Student: The target, a phosphate ABC transporter substrate-binding protein from Poseidonibacter ostreae, or possibly one domain of it, is: MFLFFSINLNASSLAVIVSKDSSIENISKKELSKIFLSKTKKLPNGDKSLTLEYINKKYQSEFYKIVCNKNEKQLKKYWAKMIFTGRGQPPKKLKSIEELISFVQNNKNAISYIPTSHMNDNLKIIMEIR

The starting binder, a 123-residue nanobody, is: QVQLVESGGGLVQAGGSLRLSCAASESLFSFDLLGWFRQAPGPEREFVATISGGDGSTYYRNSVKGRFTISRDNAKNTVYLQMNNMKPEDTAVYYCAALRVSSDDYGESKTYWGQGTQVTVSS

In silico complex, binder last:
């Protein structure tokens, strides 16, 4: 007999995170989109943003579609124009989720997203993505 | 390996015109953007004009709008910059550049540069 776990329709696969030491408690989707699309260089509290992600095609595709309403083709076009014209850079990419988590928990100005299964007590969730 | 070769630089009087060419070693469609940048003594390299490798849409630095035109010839793998009504402040080394962004959208990019061609506008 298999145990059936209820699927929580409000459960998210991704959490937007900052350090526990950050003054930021929550963020709107609009503010998050501006930060991750380099339309602003500042966090909602006015501090300079250290915007990061780790390399994972599935989670990057999910994040940008939900938060920024951009598929991979649209995002490629967006970044090509931003990079080439000097208007902005994509988030800093880390190859290891462990490096990303360590960086965010140790830098109060860092913002990123991770799978909710990788949360720890040194991180704070400021938005859940579903 | 990508190669970009500029030509057409030189000396021109203020109000004059020059046409720069950039021959690419592969199809222009393989790049997301191609364009022209310039560097005067002291300041960092600045963008001048860009053209999409895909749909050919263009974008200009404000100070050159209406004076400069970027265009392409896909059959010759060549990008052009027509520079009209030139001013002494247009004096710089002009670089052809091409950008390729990863198809996986990881934000990885590679910019390829030409060797540069000197443009001098005398008053």

Where do they meet?

Tutor: At a largely helical site, where target A80, I83 and F84 lie beside lysines K76, K77 and K81. Binder L33, F37, T50, A97 and L99 surround target F84, while binder D32 and D55 form salt bridges with target K76 and K77. Numbering is sequential along each chain, without an antibody scheme. Every structure and outcome here is computed; none is measured.

Student: Round 1 makes L99→S and Y106→Q in CDR3. L99 rests on target A80, I83 and F84, and Y106 on target I55. Tell me what this does to affinity.

Tutor: Lowers it, by prediction, so the start remains the parent sequence, the best design so far. No reliable pose emerges. Losing hydrophobic contact is a plausible cause, at either position.

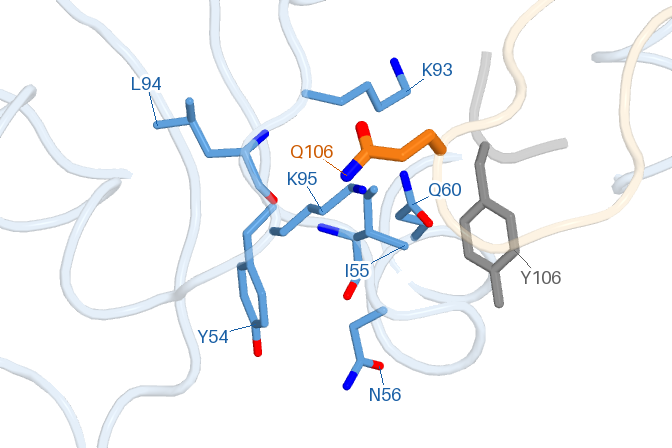
Y106→Q overlaid on the earlier pose near target I55, with the old side chain gray, the new one orange and target residues blue. Each close-up shows one of several predicted models, with close polar atoms joined by dashes; the text goes by what most predictions agree on, which may be fewer bonds.

Student: Round 2 combines G35→A, L99→Q, S102→N and D104→E. G35 in CDR1 grazes target F84, L99 covers the hydrophobic patch, S102 has no steady partner, and D104 brushes target K57. Characterise the effect.

Tutor: Unfavourable: predicted binding suffers, and the parent sequence stays. The binder's placement is uncertain. A polar glutamine may suit that patch poorly, or alanine may crowd it.

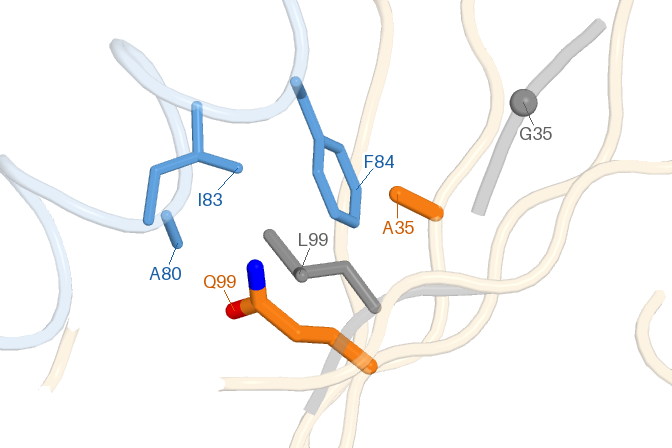
L99→Q and G35→A beside target A80, I83 and F84.

Student: Round 3 tries L99→R and Y106→R, replacing the contacts with that patch and target I55. What is the expected outcome?

Tutor: Probably diminished binding, so neither is kept. There is no dependable pose, but positive charges seem ill suited to a hydrophobic surface bordered by lysines.

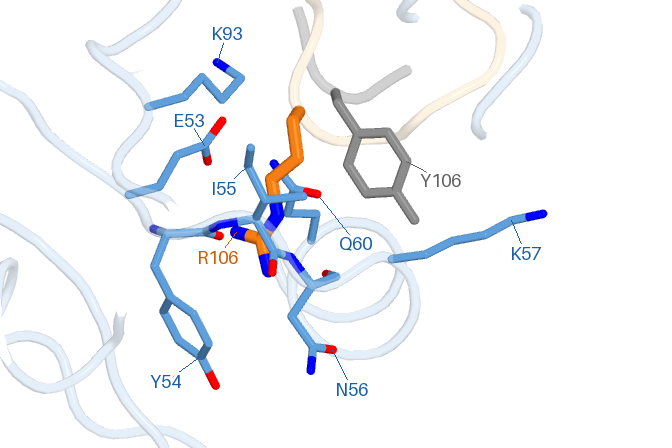
Y106→R overlaid on the earlier pose near target I55, K57 and K93.

Student: Round 4 replaces the same contacts using L99→D and Y106→L. Real talk, is that bad news for binding?

Tutor: Yes, predicted binding suffers, and both are dropped. The complex is poorly defined. Burying aspartate against nonpolar residues is probably costly, though its effect isn't isolated.

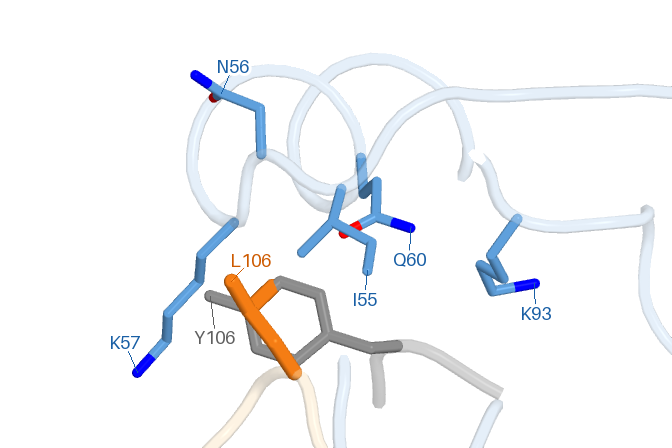
Y106→L overlaid on the earlier pose near target I55 and Q60.

Student: Round 5 brings L33→V, L34→Q, G35→D and L99→F. L33 and L99 both lie against target A80 and F84, while L34 and G35 only skim F84. Does this strengthen or weaken the complex?

Tutor: Weakens it, in the model, and the parent sequence stands. No convincing pose remains. With so much changed around target F84, no single edit can be blamed.

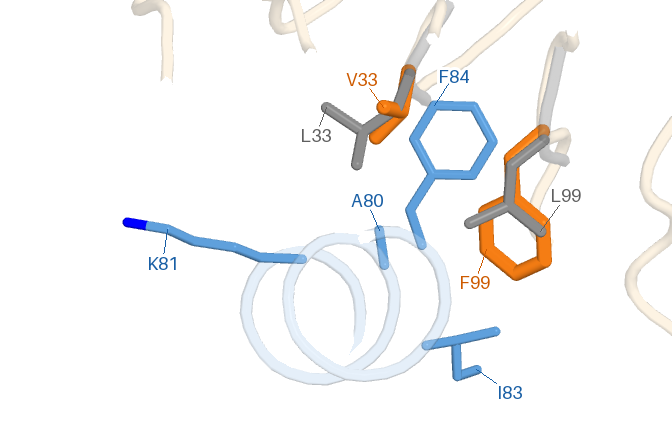
L99→F and L33→V overlaid on the earlier pose near target A80, I83 and F84.

Student: Round 6 is A98→W alone, at a CDR3 alanine that just reaches target F84. How does it fare against the parent sequence?

Tutor: It is predicted to fare worse and is discarded. Its docking is uncertain; the bulky ring may disturb the neighbouring binder residues that enclose target F84.

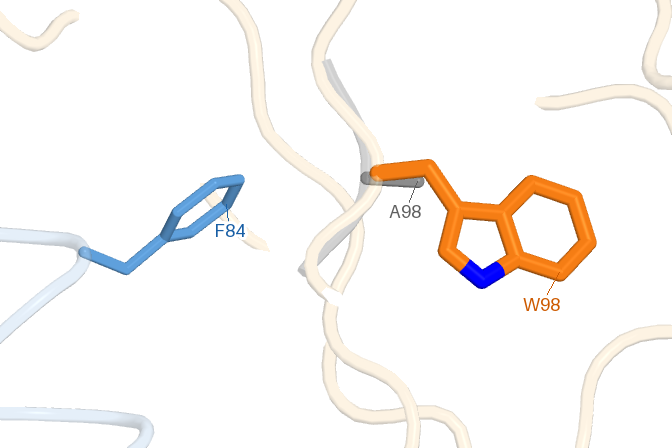
A98→W overlaid on the earlier pose beside target F84.

Student: Round 7 is G35→K, at the glycine grazing target F84. What does it do to affinity?

Tutor: Lowers predicted affinity, so glycine stays. No trustworthy pose is found. Having no side chain, glycine probably leaves room for the target's phenyl ring.

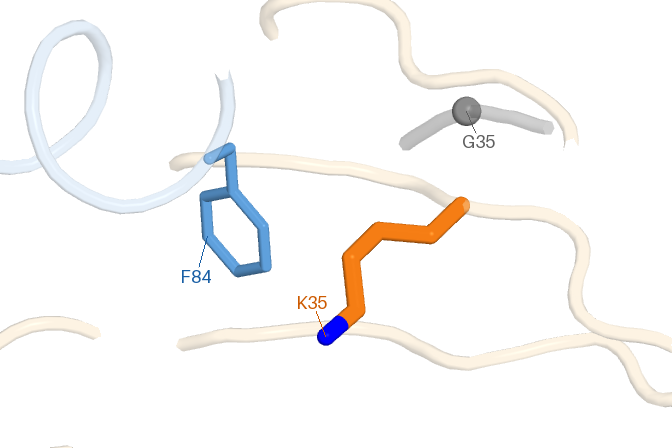
G35→K beside target F84.

Student: Round 8 pairs S103→D with D104→E in CDR3. The old residues lightly touch target K76 and K57, respectively. How would you characterise the effect?

Tutor: Strongly favourable: predicted binding improves greatly, and this becomes the parent sequence. D103 forms a salt bridge with target K76, while E104 has no lasting contact. The new charge pair is an appealing explanation, but either edit could contribute.

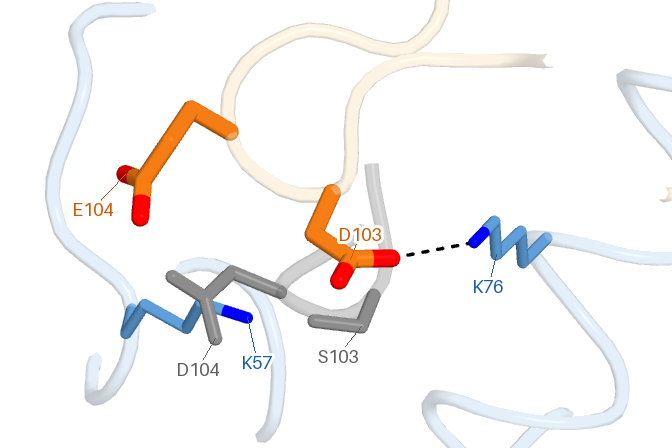
S103→D and D104→E with target K57 and K76.

Student: Round 9 makes L33→F, D105→E, Y106→F and S109→N. L33 now contacts target A80, K81 and F84, and D105 pairs with target K93. Y106 lies on target L75, K76 and W79, and S109 brushes target I83. What should we expect?

Tutor: Probably unchanged binding, so the parent sequence stays. The pose shifts: F33 meets target K81, F84 and T85, E105 grazes target K73, F106 loses steady contact, and N109 hydrogen-bonds to the backbone of target K76. Binder F47 and T50 gain contacts around target F84, while binder D32 and D55 lose their salt bridges. Gains and losses may cancel.

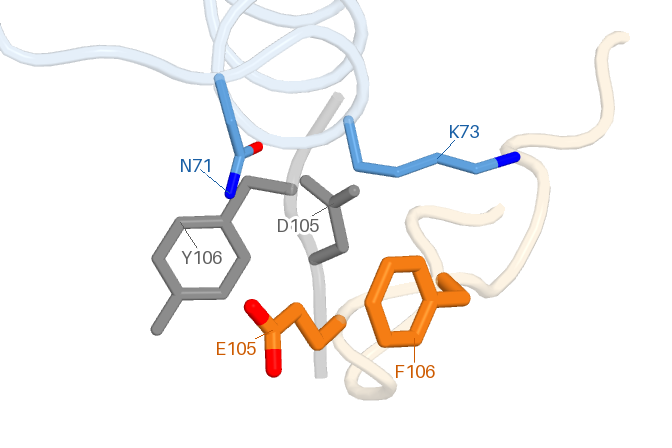
Y106→F and D105→E near target N71 and K73, with the old binder overlaid on the new pose.

Student: Round 10 has G35→S, next to target F84, and D103→I, at the aspartate paired with target K76. Is that bad news?

Tutor: Yes, predicted binding suffers badly, and both are rejected. No clear pose survives. Isoleucine cannot make the salt bridge, and serine may also crowd target F84.

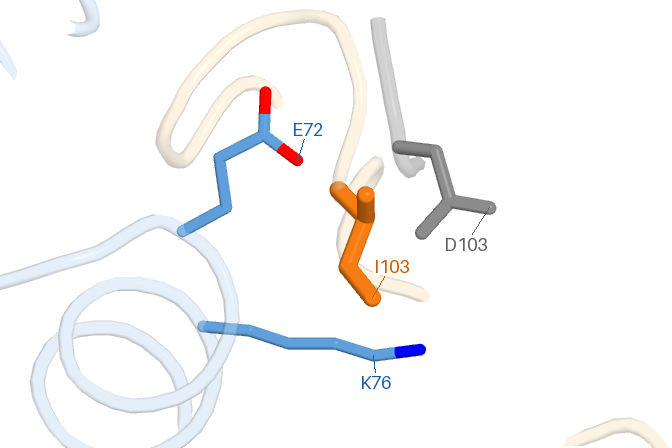
D103→I near target E72 and K76.

Student: Round 11 tries L33→V and E104→D. L33 touches target A80, K81 and F84; E104 has no steady partner. Stronger or weaker?

Tutor: Much weaker, by prediction, so neither carries forward. The pose is unreliable, and contacts don't explain so large a drop. Both side chains get shorter, and either could matter.

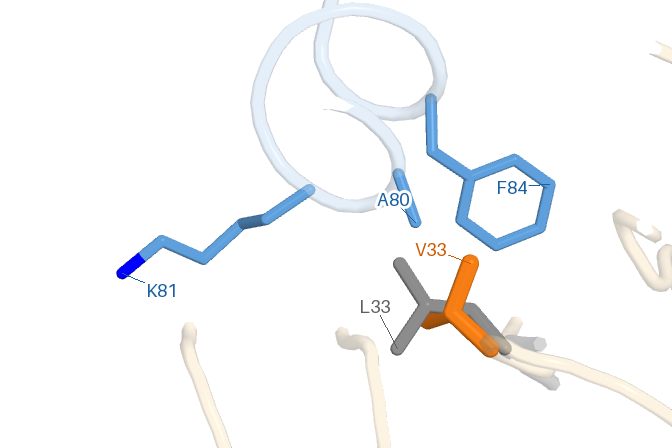
L33→V beside target A80, K81 and F84.

Student: Round 12 is S52→D, at a CDR2 serine without a stable target contact. How does that variant fare?

Tutor: It fares better in the prediction and becomes the parent sequence. D52 makes a salt bridge with target K77, already the partner of binder D55. This lone edit earns the credit, probably by complementing the lysine's positive charge.

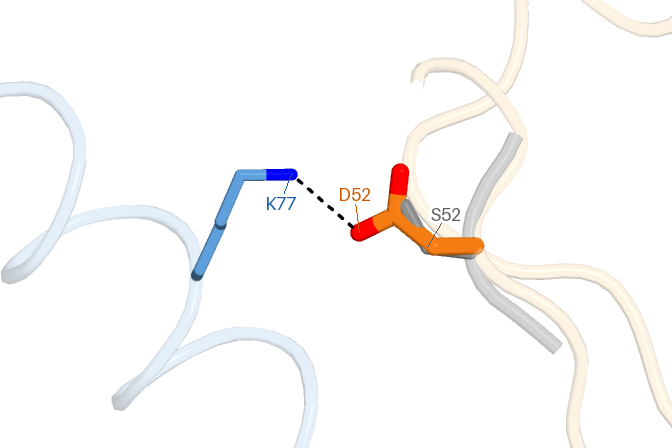
S52→D beside target K77.

Student: Round 13 combines D55→Q, Y59→W, L99→I and Y106→W. D55 pairs with target K77, Y59 rests on target K81 and T85, and L99 on target A80 and F84. Y106 contacts target L75, K76 and W79 and hydrogen-bonds to target E72's backbone. What happens to affinity?

Tutor: It is predicted to fall, so the parent sequence holds. Q55 only brushes target K77, W59 keeps target K81 but loses T85, and I99 trades target A80 for I83. W106 reaches target Q60, S61, Y64, E72 and L75, with a backbone hydrogen bond to target K93. Those wider contacts may not repay losses such as the salt bridge.

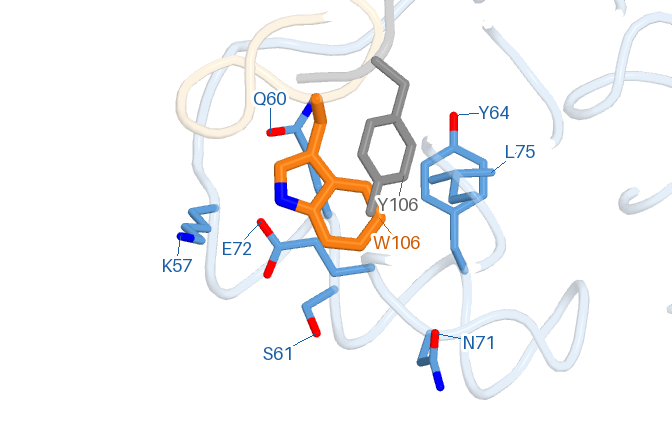
Y106→W near target Q60, Y64, E72 and L75, with the old binder overlaid on the new pose.

Student: Round 14 makes L33→W and G35→L. L33 sits against target A80, K81 and F84, and G35 skims F84. Characterise the effect.

Tutor: Very unfavourable: computed binding drops sharply, and both are discarded. The binder has no settled placement. The larger side chains probably overfill the space around target F84.

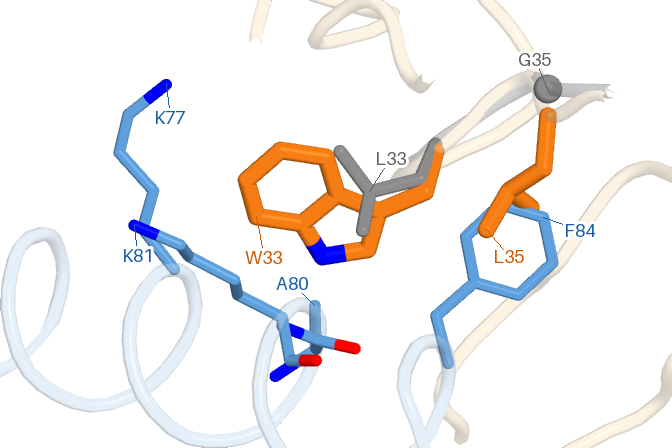
L33→W and G35→L overlaid on the earlier pose near target A80, K81 and F84.

Student: Round 15 is Y106→P, replacing the tyrosine that contacts target E72, L75, K76 and W79. What is the expected outcome?

Tutor: Probably diminished binding, so tyrosine stays. P106 merely grazes target K76 and W79, although binder V101 gains contact with target K76. Proline lacks tyrosine's reach and hydroxyl, and may also reshape the loop.

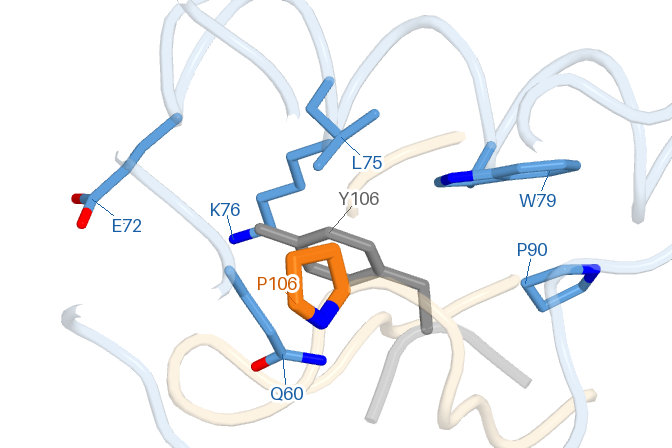
Y106→P among target E72, L75, K76 and W79.

Student: Round 16 pairs A98→V, at the edge of target F84, with Y106→L, at that same tyrosine. Bad news for binding?

Tutor: Yes, predicted binding suffers greatly, and neither is retained. No credible pose results. Valine may crowd its surroundings, or leucine may replace the aromatic ring poorly.

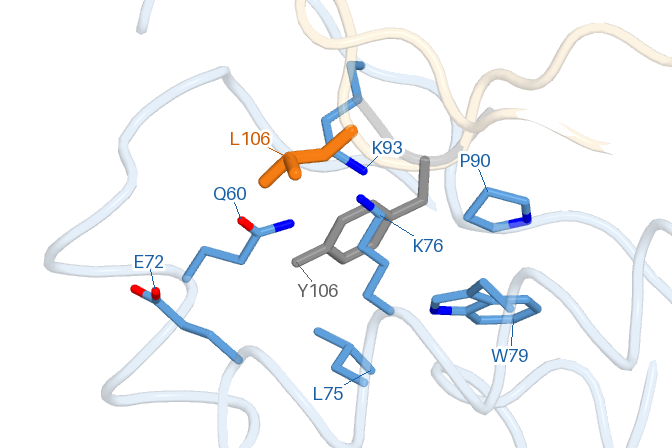
Y106→L overlaid on the earlier pose near target L75, K76 and W79.

Student: Round 17 brings F29→S, D32→N and L33→V in CDR1, plus V101→L in CDR3. F29 has no steady contact, and D32 pairs with target K76. L33 touches target A80, K81 and F84, and V101 touches target A80. Does this strengthen or weaken the complex?

Tutor: Strengthens it, in the model, giving a new parent sequence. S29 stays unengaged, N32 only grazes target A80, V33 keeps target A80 and F84, and L101 spans target K76 and A80. Binder D52 packs against target K77 and binder S57 hydrogen-bonds to it, while binder Y106 loses its bond to target E72.

The longer leucine and the added contacts may outweigh the losses. L33→V also appears in two losing variants, so its effect may depend on its companions.

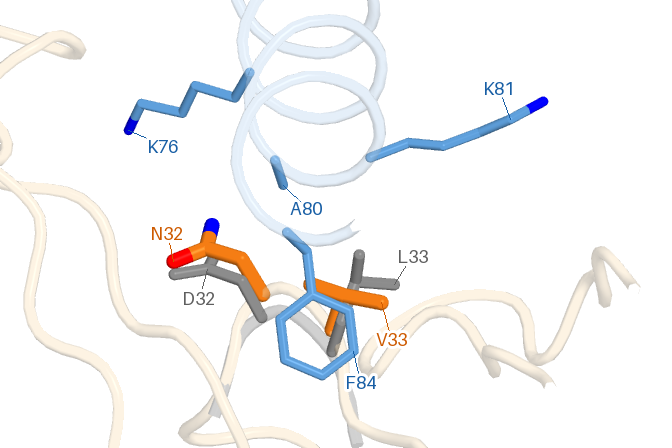
L33→V and D32→N near target K76, A80 and F84.

Student: Round 18 makes L28→I, S102→D, E108→N and S109→A. S109 lightly touches target I83; the others have no steady partners. How does it compare with the parent sequence?

Tutor: It is predicted to fare better, and all four carry forward. A109 settles against target I83, the other three remain without stable contacts, and binder D105 loses its salt bridge with target K93. Alanine plausibly suits isoleucine better than polar serine does, but its contribution isn't isolated.

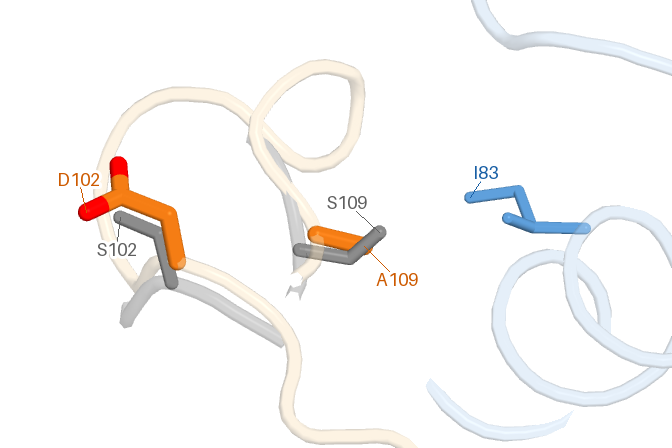
S109→A and S102→D, shown with target I83.

Student: Which design is best overall?

Tutor: The one from round 18, with a confidently modelled interface and far better predicted binding than the start: QVQLVESGGGLVQAGGSLRLSCAASESISSFNVLGWFRQAPGPEREFVATIDGGDGSTYYRNSVKGRFTISRDNAKNTVYLQMNNMKPEDTAVYYCAALRLDDEDYGNAKTYWGQGTQVTVSS

It carries L28→I, F29→S, D32→N, L33→V, S52→D, V101→L, S102→D, S103→D, D104→E, E108→N and S109→A.

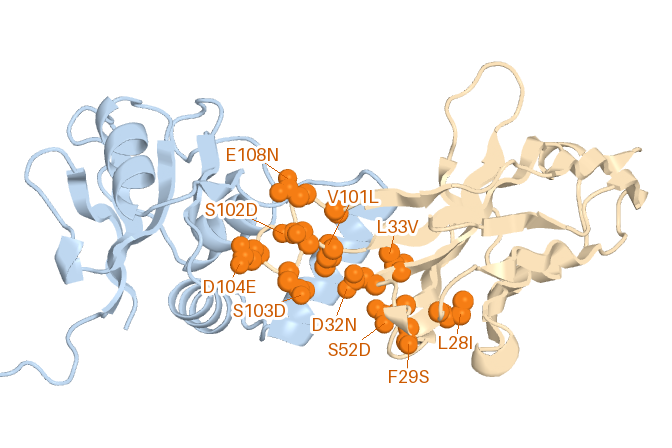
The whole final complex, with the target pale blue, the binder pale orange and side chains that differ from the start as orange spheres.

Student: So what does this target want from a binder?

Tutor: The predictions favour a fitted hydrophobic centre. Binder V33, F37, T50, A97 and L99 enclose target F84, while binder L99, L101 and A109 cover target A80 and I83 between them. Aromatics flank it: binder F47 on target T85, Y59 on target K81 and R87, and Y106 on target L75, K76, W79 and P90.

They also favour acidic and polar partners for the lysines: binder D103 for target K76, and binder D55 and S57 for target K77. Aspartate at binder position 52 helps when introduced, although its salt bridge is not among the final contacts.

They argue against enlarging binder G35 or A98, making position 99 polar or charged, and replacing the aromatic ring at 106 with a non-aromatic side chain. Of those warnings, only G35→K, A98→W and Y106→P rest on single edits; the others are inferred from combinations.